User: The target is the DM2 domain-containing protein from Vitrella brassicaformis.

Target sequence: MAAAAAAKKVGGLHKAMQLSPALASFMGRKQASRIDVNKAIWAHIKQNNLQKEKELRTILPDAQLKPLLSDREELNMFELPRELNKHFTKLPEADK

Starting antibody Fv, with heavy (HC) and light (LC) chains each numbered sequentially: VH: QVQLQQSGPELVRPGVSVKISCKGSGYDGVGDALHWVKQSHAKSLEWIGVFEYGMDLINYNQKFKGRATMTVDKSSSTAYMELARLTSEDSAIYYCAREVLEFEDGEFYWYWGQGTSVTVSS VL: DIVLTQSPASLAVSLGQRATISCRASESLKSGRKTLVNWFQQKPGQPPKLLISAASTRASGVPARFIGSGSGTDFSLNIHPVEEDDTAMYFCQQYKRLRSTFGGGTKLEIK

Computed backbone of the complex, before any changes:
């Protein structure tokens, strides 16, 4: 039971989703999975040194990330899923 | 739920090393962290260190720095912690514990392995 | 390191009554809009099990009689009514920092 539930949940992270206009602009495409978006967000964070010195779980959004993160000046990495979830919509097709 | 399977009990002599394995699944590398925790017979929990996949970081408790070595084999989804120069004070149960961010529901999960008993006997 | 001080170290409570376990942090555990404190239950012979995350959010399957509360540096776990199955060690944990730390633990026994 637990292994089957974990496998199903992981598969859902790879499902293509419709992106909000702001997230689509950041990603350069209108559809992506949650895991693709998460990877792109973290790549951007690391490339631009957006982690707070000595508190690496704290993110300091730049001008490119702020529209995605409610214009926050600072947030903990554990807040990222909830903030980013606002930018996903299931595709119109019923058989997801 | 994620299941973590640790290697079996170890009975060793003082001065040697032990290497404990922790096999899981779905180490995605982003928002995932693997912790190692020592629990002595006094029942206290002592953090040894963490491998944070999303930040490509390893961080050790200063008390264990230089004696503990944490590694990960991503191809087999297995993490390892090696503890060197063992003394009787290292006799304890050692846990791996996975800290997972779930992006879909925004919830935070901790999953523990079953523990590995290490007994250091002269 | 952020130090977590739990009290009491042990507690004996009659069946059906209230158990209160305190955890105090050496600095605020608030980060953004979250307060980064977990509570774990560890029954004899078992690994720890997550009870409460983010100071007050019950993990899936955890009965409503377990209530986490507090903010800033002072936190508590309340168990009411206490049941026989609650005999365990209870630990608080901060996860604000990558270097996570635990309280010293509280042993709860049912009289």
């Amino acid at each position: 039971m637990a292994a089957a539930a974990a496998a199903k949940k992981v598969g859902g992270l790879h499902k293509a989703m419709q992106l909000s206009p702001a997230l689509a602009s950041f990603m350069g495409r209108k559809q992506a999975s949650r895991i693709d978006v998460n990877k792109a967000i973290w790549a951007h964070i690391k490339q631009n040194n957006l982690q707070k010195e000595k508190e690496l779980r704290t993110i300091l959004p730049d001008a490119q990330l702020k529209p995605l993160l409610s214009d926050r000046e600072e947030l903990n990495m554990f807040e990222l899923p909830r903030e980013l979830n606002k930018h996903f919509t299931k595709l119109p097709e019923a058989d997801k | 739920q994620v299941q973590l399977q640790q290697s079996g009990p170890e009975l060793v002599r003082p001065g040697v090393s032990v290497k404990i394995s922790c096999k899981g699944s779905g180490y995605d590398g982003v928002g995932d962290a693997l912790h190692w925790v020592k629990q002595s017979h006094a029942k206290s929990l002592e953090w040894i260190g963490v491998f944070e996949y999303g930040m490509d970081l390893i961080n050790y408790n200063q008390k264990f720095k230089g004696r503990a070595t944490m590694t990960v084999d991503k191809s087999s989804s297995t993490a390892y912690m090696e503890l060197a120069r063992l003394t009787s004070e290292d006799s304890a149960i050692y846990y791996c514990a996975r800290e997972v961010l779930e992006f879909e529901d925004g919830e935070f999960y901790w999953y523990w392995g079953q523990g590995t008993s290490v007994t250091v006997s002269s | 390191d952020i130090v977590l001080t739990q009290s009491p170290a042990s507690l004996a409570v009659s069946l059906g009554q209230r158990a209160t376990i305190s955890c105090r942090a050496s600095e605020s555990l608030k980060s953004g809009r979250k307060t980064l404190v977990n509570w774990f239950q560890q029954k004899p012979g078992q690994p720890p099990k997550l009870l409460i995350s983010a100071a007050s959010t019950r993990a899936s399957g955890v009965p409503a009689r377990f209530i986490g509360s507090g903010s800033g540096t002072d936190f508590s776990l309340n168990i009411h009514p206490v049941e026989e199955d609650d005999t365990a060690m209870y630990f608080c944990q901060q996860y604000k920092r990558l270097r996570s730390t635990f309280g010293g633990g509280t042993k709860l026994e049912i009289k």

All structures and binding effects here are computed rather than measured.

The first step is LC Arg97Tyr, in CDR-L3, where the arginine forms a salt bridge with target Glu55. Is this variant predicted to be the better binder?

Advisor: Yes, predicted far better, and it becomes the running best. The tyrosine rests against target Glu55, while LC Leu98 gains contact with target Leu56, and HC Met55 with target Arg57 and Met77. A bulky, uncharged side chain may suit this spot better than a positive one, since the target loop also carries Lys54 and Arg57.

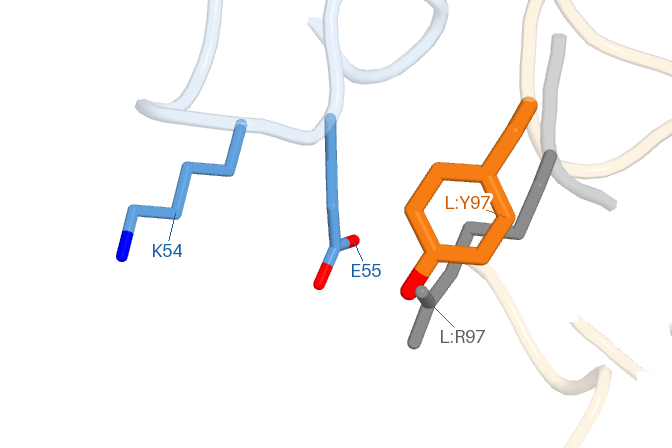
LC Arg97Tyr beside target Lys54 and Glu55, with the old side chain gray, the new one orange and target residues blue. Throughout, dashed lines are the polar contacts of just the one model drawn; some don't hold up in repeat predictions, and the text doesn't count them.

User: LC Tyr95, also in CDR-L3, lies against target Phe78 and hydrogen-bonds through its backbone to target Arg57. Is LC Tyr95Glu an upgrade?

Advisor: No, a predicted downgrade. The backbone bond survives, but the Phe78 contact goes, the pose shifts, and HC Glu99 loses its salt bridge to target Arg57. Glutamate is probably a poor substitute for a ring against phenylalanine.

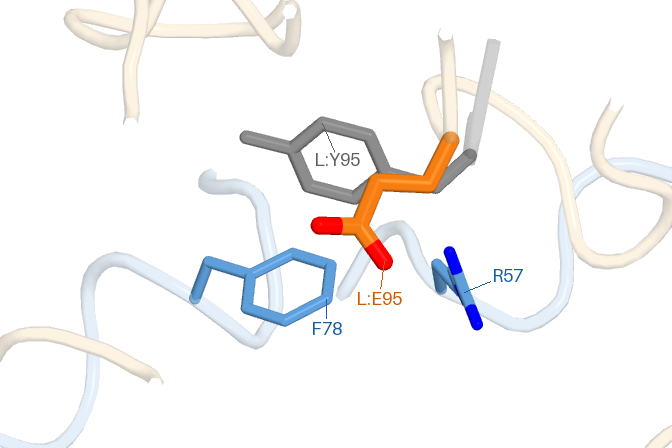
LC Tyr95Glu with target Arg57 and Phe78.

User: LC Gly32, in CDR-L1, only grazes target Arg72 and Glu79. Can you tell me whether LC Gly32Ile improves or worsens binding?

Advisor: It worsens predicted binding. Isoleucine reaches target Glu74, Leu75 and Asn76, but LC Arg33 loses its backbone hydrogen bond to target Glu79. Glycine may allow a loop shape that matters more than the added contacts.

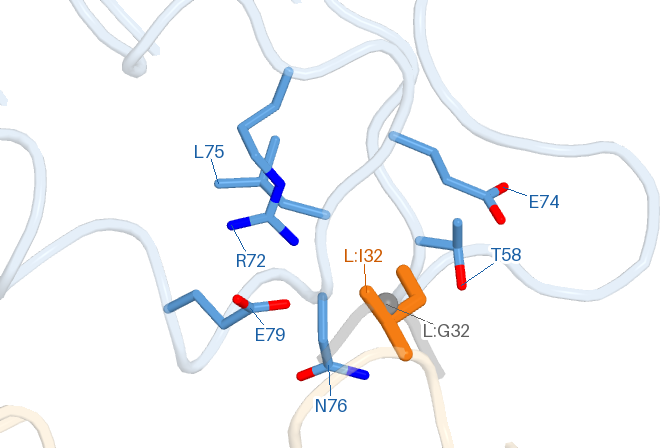
LC Gly32Ile with target Arg72, Glu74, Leu75, Asn76 and Glu79.

User: LC Lys96, in CDR-L3, brushes target Glu55 and Arg57. Is LC Lys96Ile an improvement or a regression over the running best?

Advisor: A large predicted regression. Isoleucine finds no stable contact, and neighbouring LC Tyr95 loses both its hydrogen bond to target Arg57 and its contact with target Phe78. The branched side chain may distort the loop, and the positive charge near Glu55 is gone too.

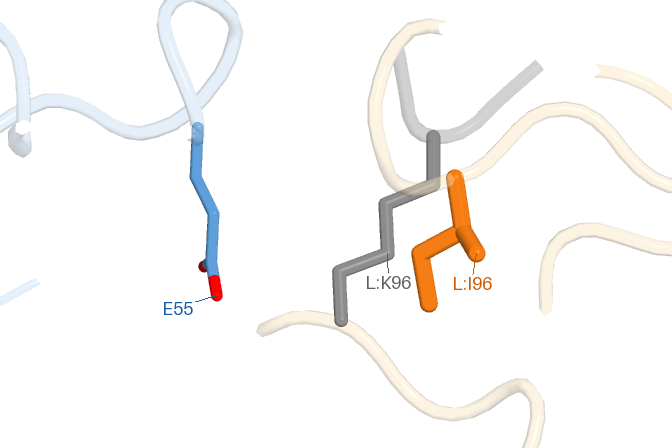
LC Lys96Ile near target Glu55.

User: LC Ser31, in CDR-L1, sits against target Asn76. Is the LC Ser31Asn variant predicted to be the better binder?

Advisor: No, predicted far worse. The complex cannot be modelled reliably, so there are no new contacts to read. One possibility is that the space fits only a small side chain.

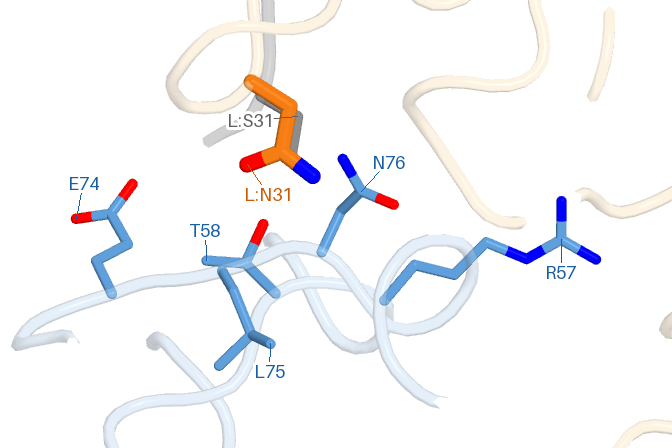
LC Ser31Asn overlaid on the earlier pose, near target Thr58, Leu75 and Asn76.

User: LC Leu98, in CDR-L3, nestles against target Leu56 and Arg57. Is LC Leu98Thr an upgrade?

Advisor: No, a large predicted downgrade, with no dependable binding arrangement. Threonine is shorter and branches right beside the backbone, so it may fail to reach Leu56 or may strain the loop.

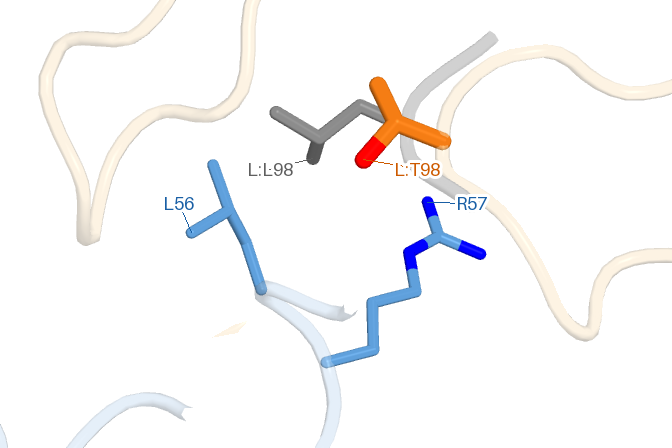
LC Leu98Thr with target Leu56 and Arg57.

User: HC Gly54, in CDR-H2, lightly touches target Trp42. Does HC Gly54Pro improve or worsen binding?

Advisor: It is predicted to worsen it greatly, and the antibody's placement becomes uncertain. Proline restricts the backbone, plausibly ruling out a turn that glycine permits.

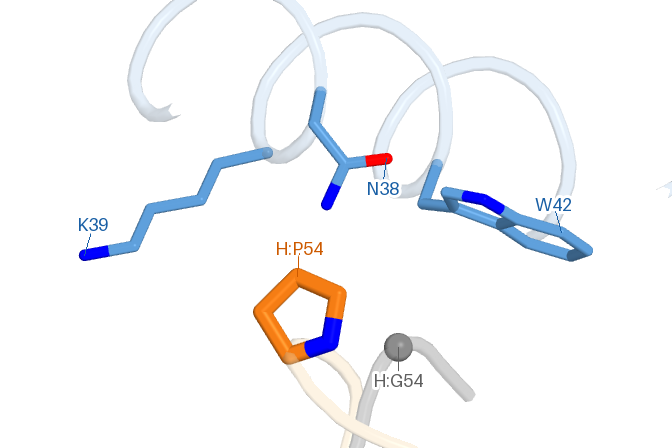
HC Gly54Pro near target Asn38, Lys39 and Trp42.

User: Back to LC Leu98 and its contacts with target Leu56 and Arg57. In terms of binding, is LC Leu98Asn an improvement or a regression?

Advisor: Neither; it is predicted to perform on par, and leucine stays. Asparagine touches Leu56 and hydrogen-bonds to its backbone, while the pose shifts and several HC contacts are exchanged. Like leucine, it branches one carbon farther out than threonine, so shape may count for more here than hydrophobicity.

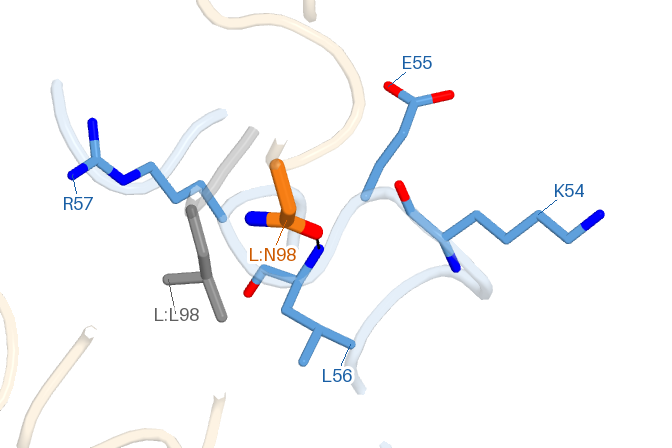
LC Leu98Asn with target Lys54, Glu55, Leu56 and Arg57.

User: LC Tyr97 rests against target Glu55. Is the LC Tyr97Leu variant predicted to be the better binder?

Advisor: No, predicted comparable, so tyrosine is kept. Leucine only skims target Lys54, Glu55 and Arg57. That suggests uncharged bulk is enough, without a ring or close contact with Glu55.

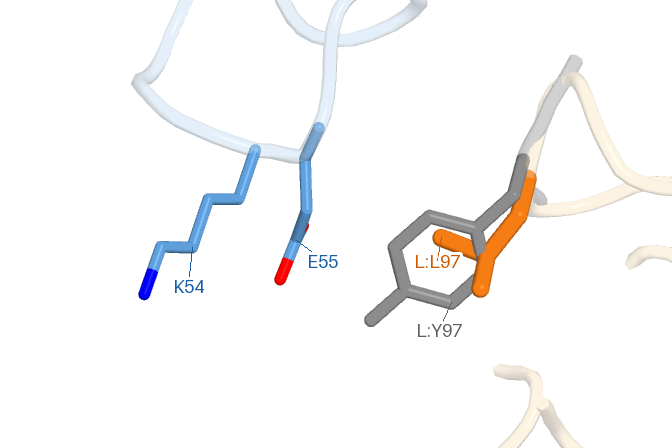
LC Tyr97Leu with target Lys54 and Glu55.

User: HC Glu99, in CDR-H3, makes a salt bridge with target Arg57 and touches target Phe78. Is HC Glu99Ala an upgrade?

Advisor: No, a predicted downgrade. Alanine keeps neither contact, the pose moves, and HC Met55 comes away from target Leu56 and Arg57. New contacts elsewhere don't compensate, which suggests the salt bridge helps anchor the antibody.

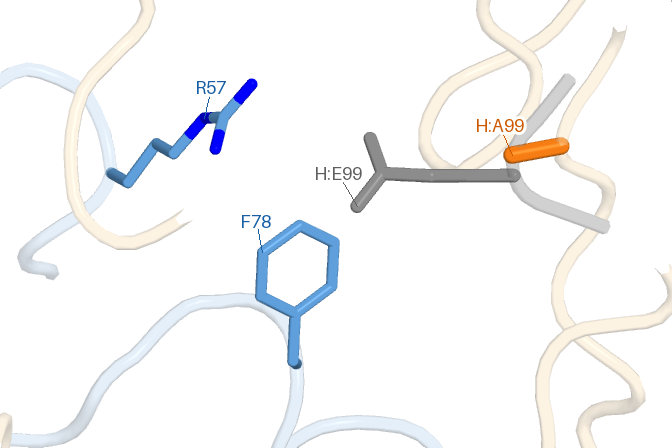
HC Glu99Ala with target Arg57 and Phe78.

User: LC Arg33, in CDR-L1, lies against target Arg72 despite their like charges, and its backbone hydrogen-bonds to target Glu79. Can you tell me whether LC Arg33Gly improves or worsens binding?

Advisor: It worsens it sharply in the predictions, leaving no trustworthy pose. Any relief of repulsion may be outweighed by the lost side-chain contact and a floppier backbone.

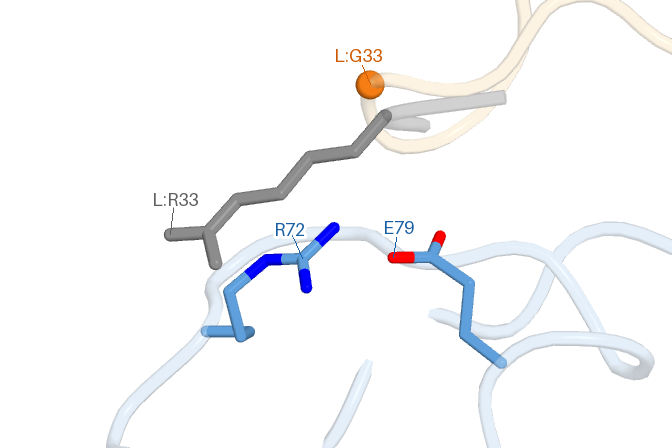
LC Arg33Gly overlaid on the earlier pose, with target Arg72 and Glu79.

User: Returning to LC Tyr97, against target Glu55, is LC Tyr97Lys an improvement or a regression over the running best?

Advisor: A large predicted regression, with no convincing model of the complex. Lysine could in principle pair with Glu55, but like the original arginine it fares poorly. Positive charge seems unwelcome here, perhaps because of target Lys54 and Arg57.

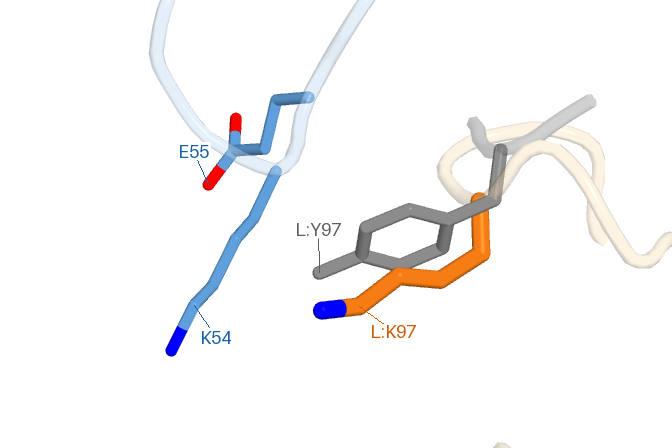
LC Tyr97Lys overlaid on the earlier pose, with target Lys54 and Glu55.

User: LC Tyr97Asn replaces that same ring beside target Glu55. Is this variant predicted to be the better binder?

Advisor: No, predicted worse. Asparagine makes only glancing contact with target Glu55 and Arg57, the pose shifts, and LC Leu98 lets go of Arg57. Being neutral is apparently not enough; the larger nonpolar surface of tyrosine or leucine may steady the loop.

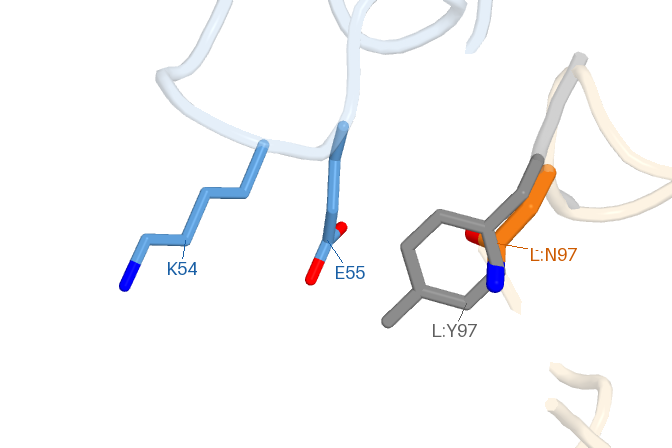
LC Tyr97Asn with target Lys54 and Glu55.

User: HC Glu104, in CDR-H3, has no lasting target contact in the running best. Is HC Glu104Tyr an upgrade?

Advisor: Yes, a large predicted upgrade, and this becomes the running best, with LC Tyr97 retained. The new tyrosine settles against target Gly12, Leu13 and Arg34 and hydrogen-bonds to the Gly12 backbone. HC Phe103 gains a backbone hydrogen bond to target Asn85, and LC Lys96 a salt bridge to target Glu55, though HC Asp28 and LC Lys34 lose some contact. The ring likely covers nonpolar surface that glutamate left unused, while its hydroxyl supplies a polar anchor.

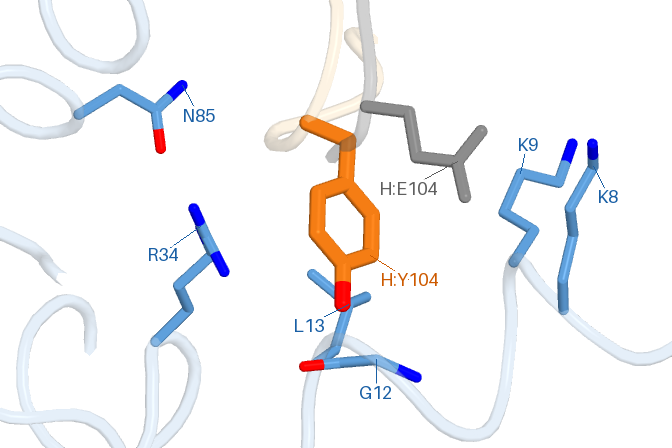
HC Glu104Tyr with target Gly12, Leu13, Arg34 and Asn85.

User: LC Arg99, in CDR-L3, makes no consistent contact with the target. Does LC Arg99Pro improve or worsen binding?

Advisor: It is expected to worsen it greatly, and no reliable pose emerges. Direct contacts don't explain this. Proline may reshape the loop that presents LC Tyr95 through Leu98.

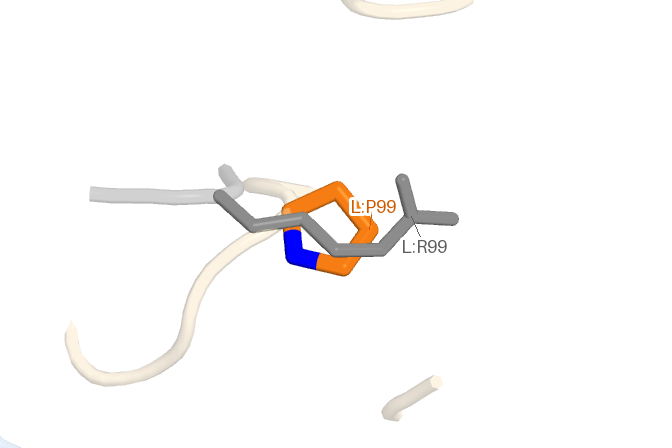
LC Arg99Pro overlaid on the earlier pose, with no target residue close enough to draw.

User: HC Glu52, in CDR-H2, forms a salt bridge with target Arg57. Is HC Glu52Phe an improvement or a regression?

Advisor: A large predicted regression, with the binding mode left unresolved. Phenylalanine removes a charged partner from Arg57 and may also crowd the site.

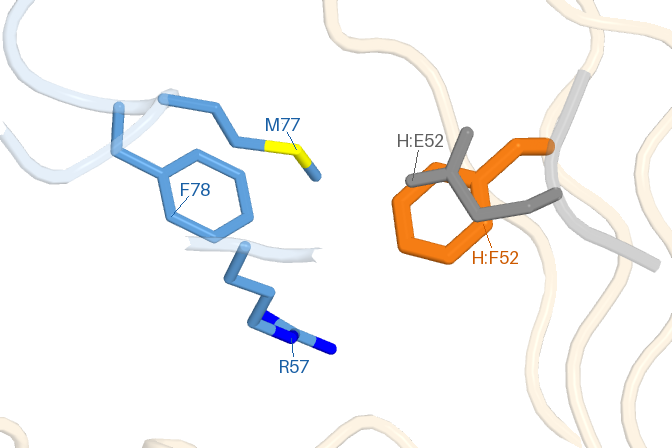
HC Glu52Phe with target Arg57, Met77 and Phe78.

User: LC Leu36, in CDR-L1, has faint contact with target Asn76 and Phe78. Is the LC Leu36Glu variant predicted to be the better binder?

Advisor: No, predicted far worse, and the modelled complex is unreliable. Putting a charge beside Phe78 may be costly, or the leucine may support its own loop.

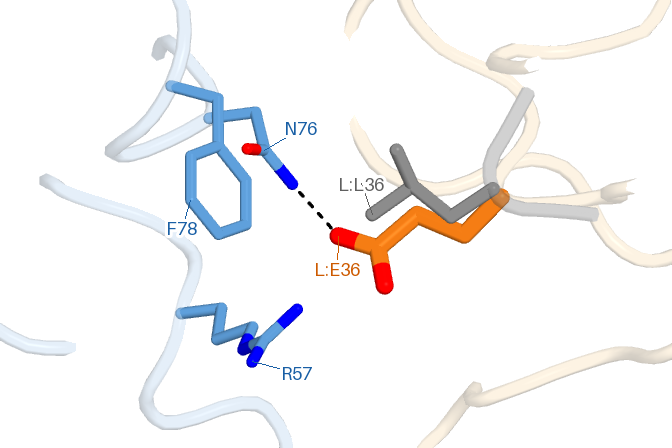
LC Leu36Glu with target Arg57, Asn76 and Phe78.

User: LC Tyr95 still touches target Phe78 and bonds through its backbone to target Arg57. Is LC Tyr95Thr an upgrade?

Advisor: No, a predicted downgrade. Like glutamate, threonine keeps the backbone bond but loses Phe78. The shared loss points to the ring as what tyrosine contributes.

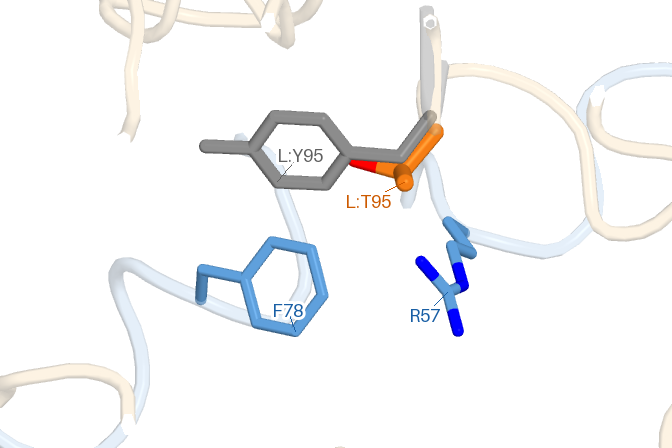
LC Tyr95Thr with target Arg57 and Phe78.

User: Which design comes out best overall, and what does this target want from a binder?

Advisor: The best carries LC Arg97Tyr/HC Glu104Tyr. It is predicted to bind far better than the start, with a confidently modelled interface.

Its sequence is: VH: QVQLQQSGPELVRPGVSVKISCKGSGYDGVGDALHWVKQSHAKSLEWIGVFEYGMDLINYNQKFKGRATMTVDKSSSTAYMELARLTSEDSAIYYCAREVLEFYDGEFYWYWGQGTSVTVSS VL: DIVLTQSPASLAVSLGQRATISCRASESLKSGRKTLVNWFQQKPGQPPKLLISAASTRASGVPARFIGSGSGTDFSLNIHPVEEDDTAMYFCQQYKYLRSTFGGGTKLEIK

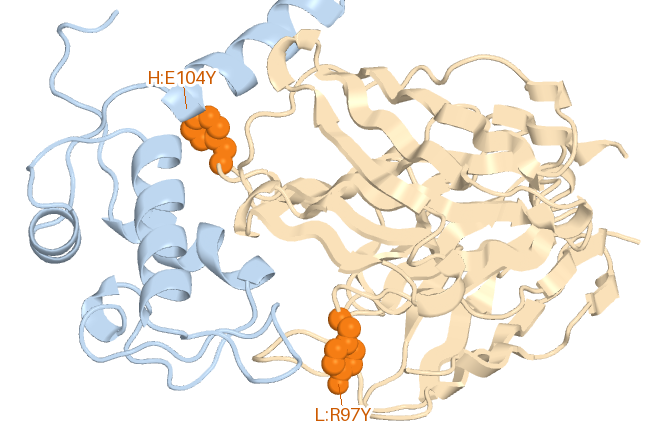
The whole final complex, with the target pale blue, the binder pale orange and the side chains that differ from the start as orange spheres.

The predictions favor acidic partners for target Arg57, at HC Glu52 and Glu99, and a ring against target Phe78, at LC Tyr95. On the target's helices they favor HC Tyr104, which covers Gly12, Leu13 and Arg34 and bonds to the backbone. HC Phe103 and Met55 also make broad modelled contacts, though no step tests them.

Along target Lys54 to Arg57, the predictions favor a positive LC Lys96, a bulky uncharged tyrosine or leucine at LC 97, and leucine or the similarly shaped asparagine at LC 98. Near target Arg72 to Glu79, they favor keeping the small LC Ser31 and Gly32, the long LC Arg33 and the nonpolar LC Leu36.

They disfavor positive charge at LC 97, even when it offers a salt bridge, and proline at HC 54 or LC 99. They also disfavor side chains that branch beside the backbone at LC 32, 96 and 98. A residue with little target contact is not necessarily free to change, probably because it can hold its neighbours in position.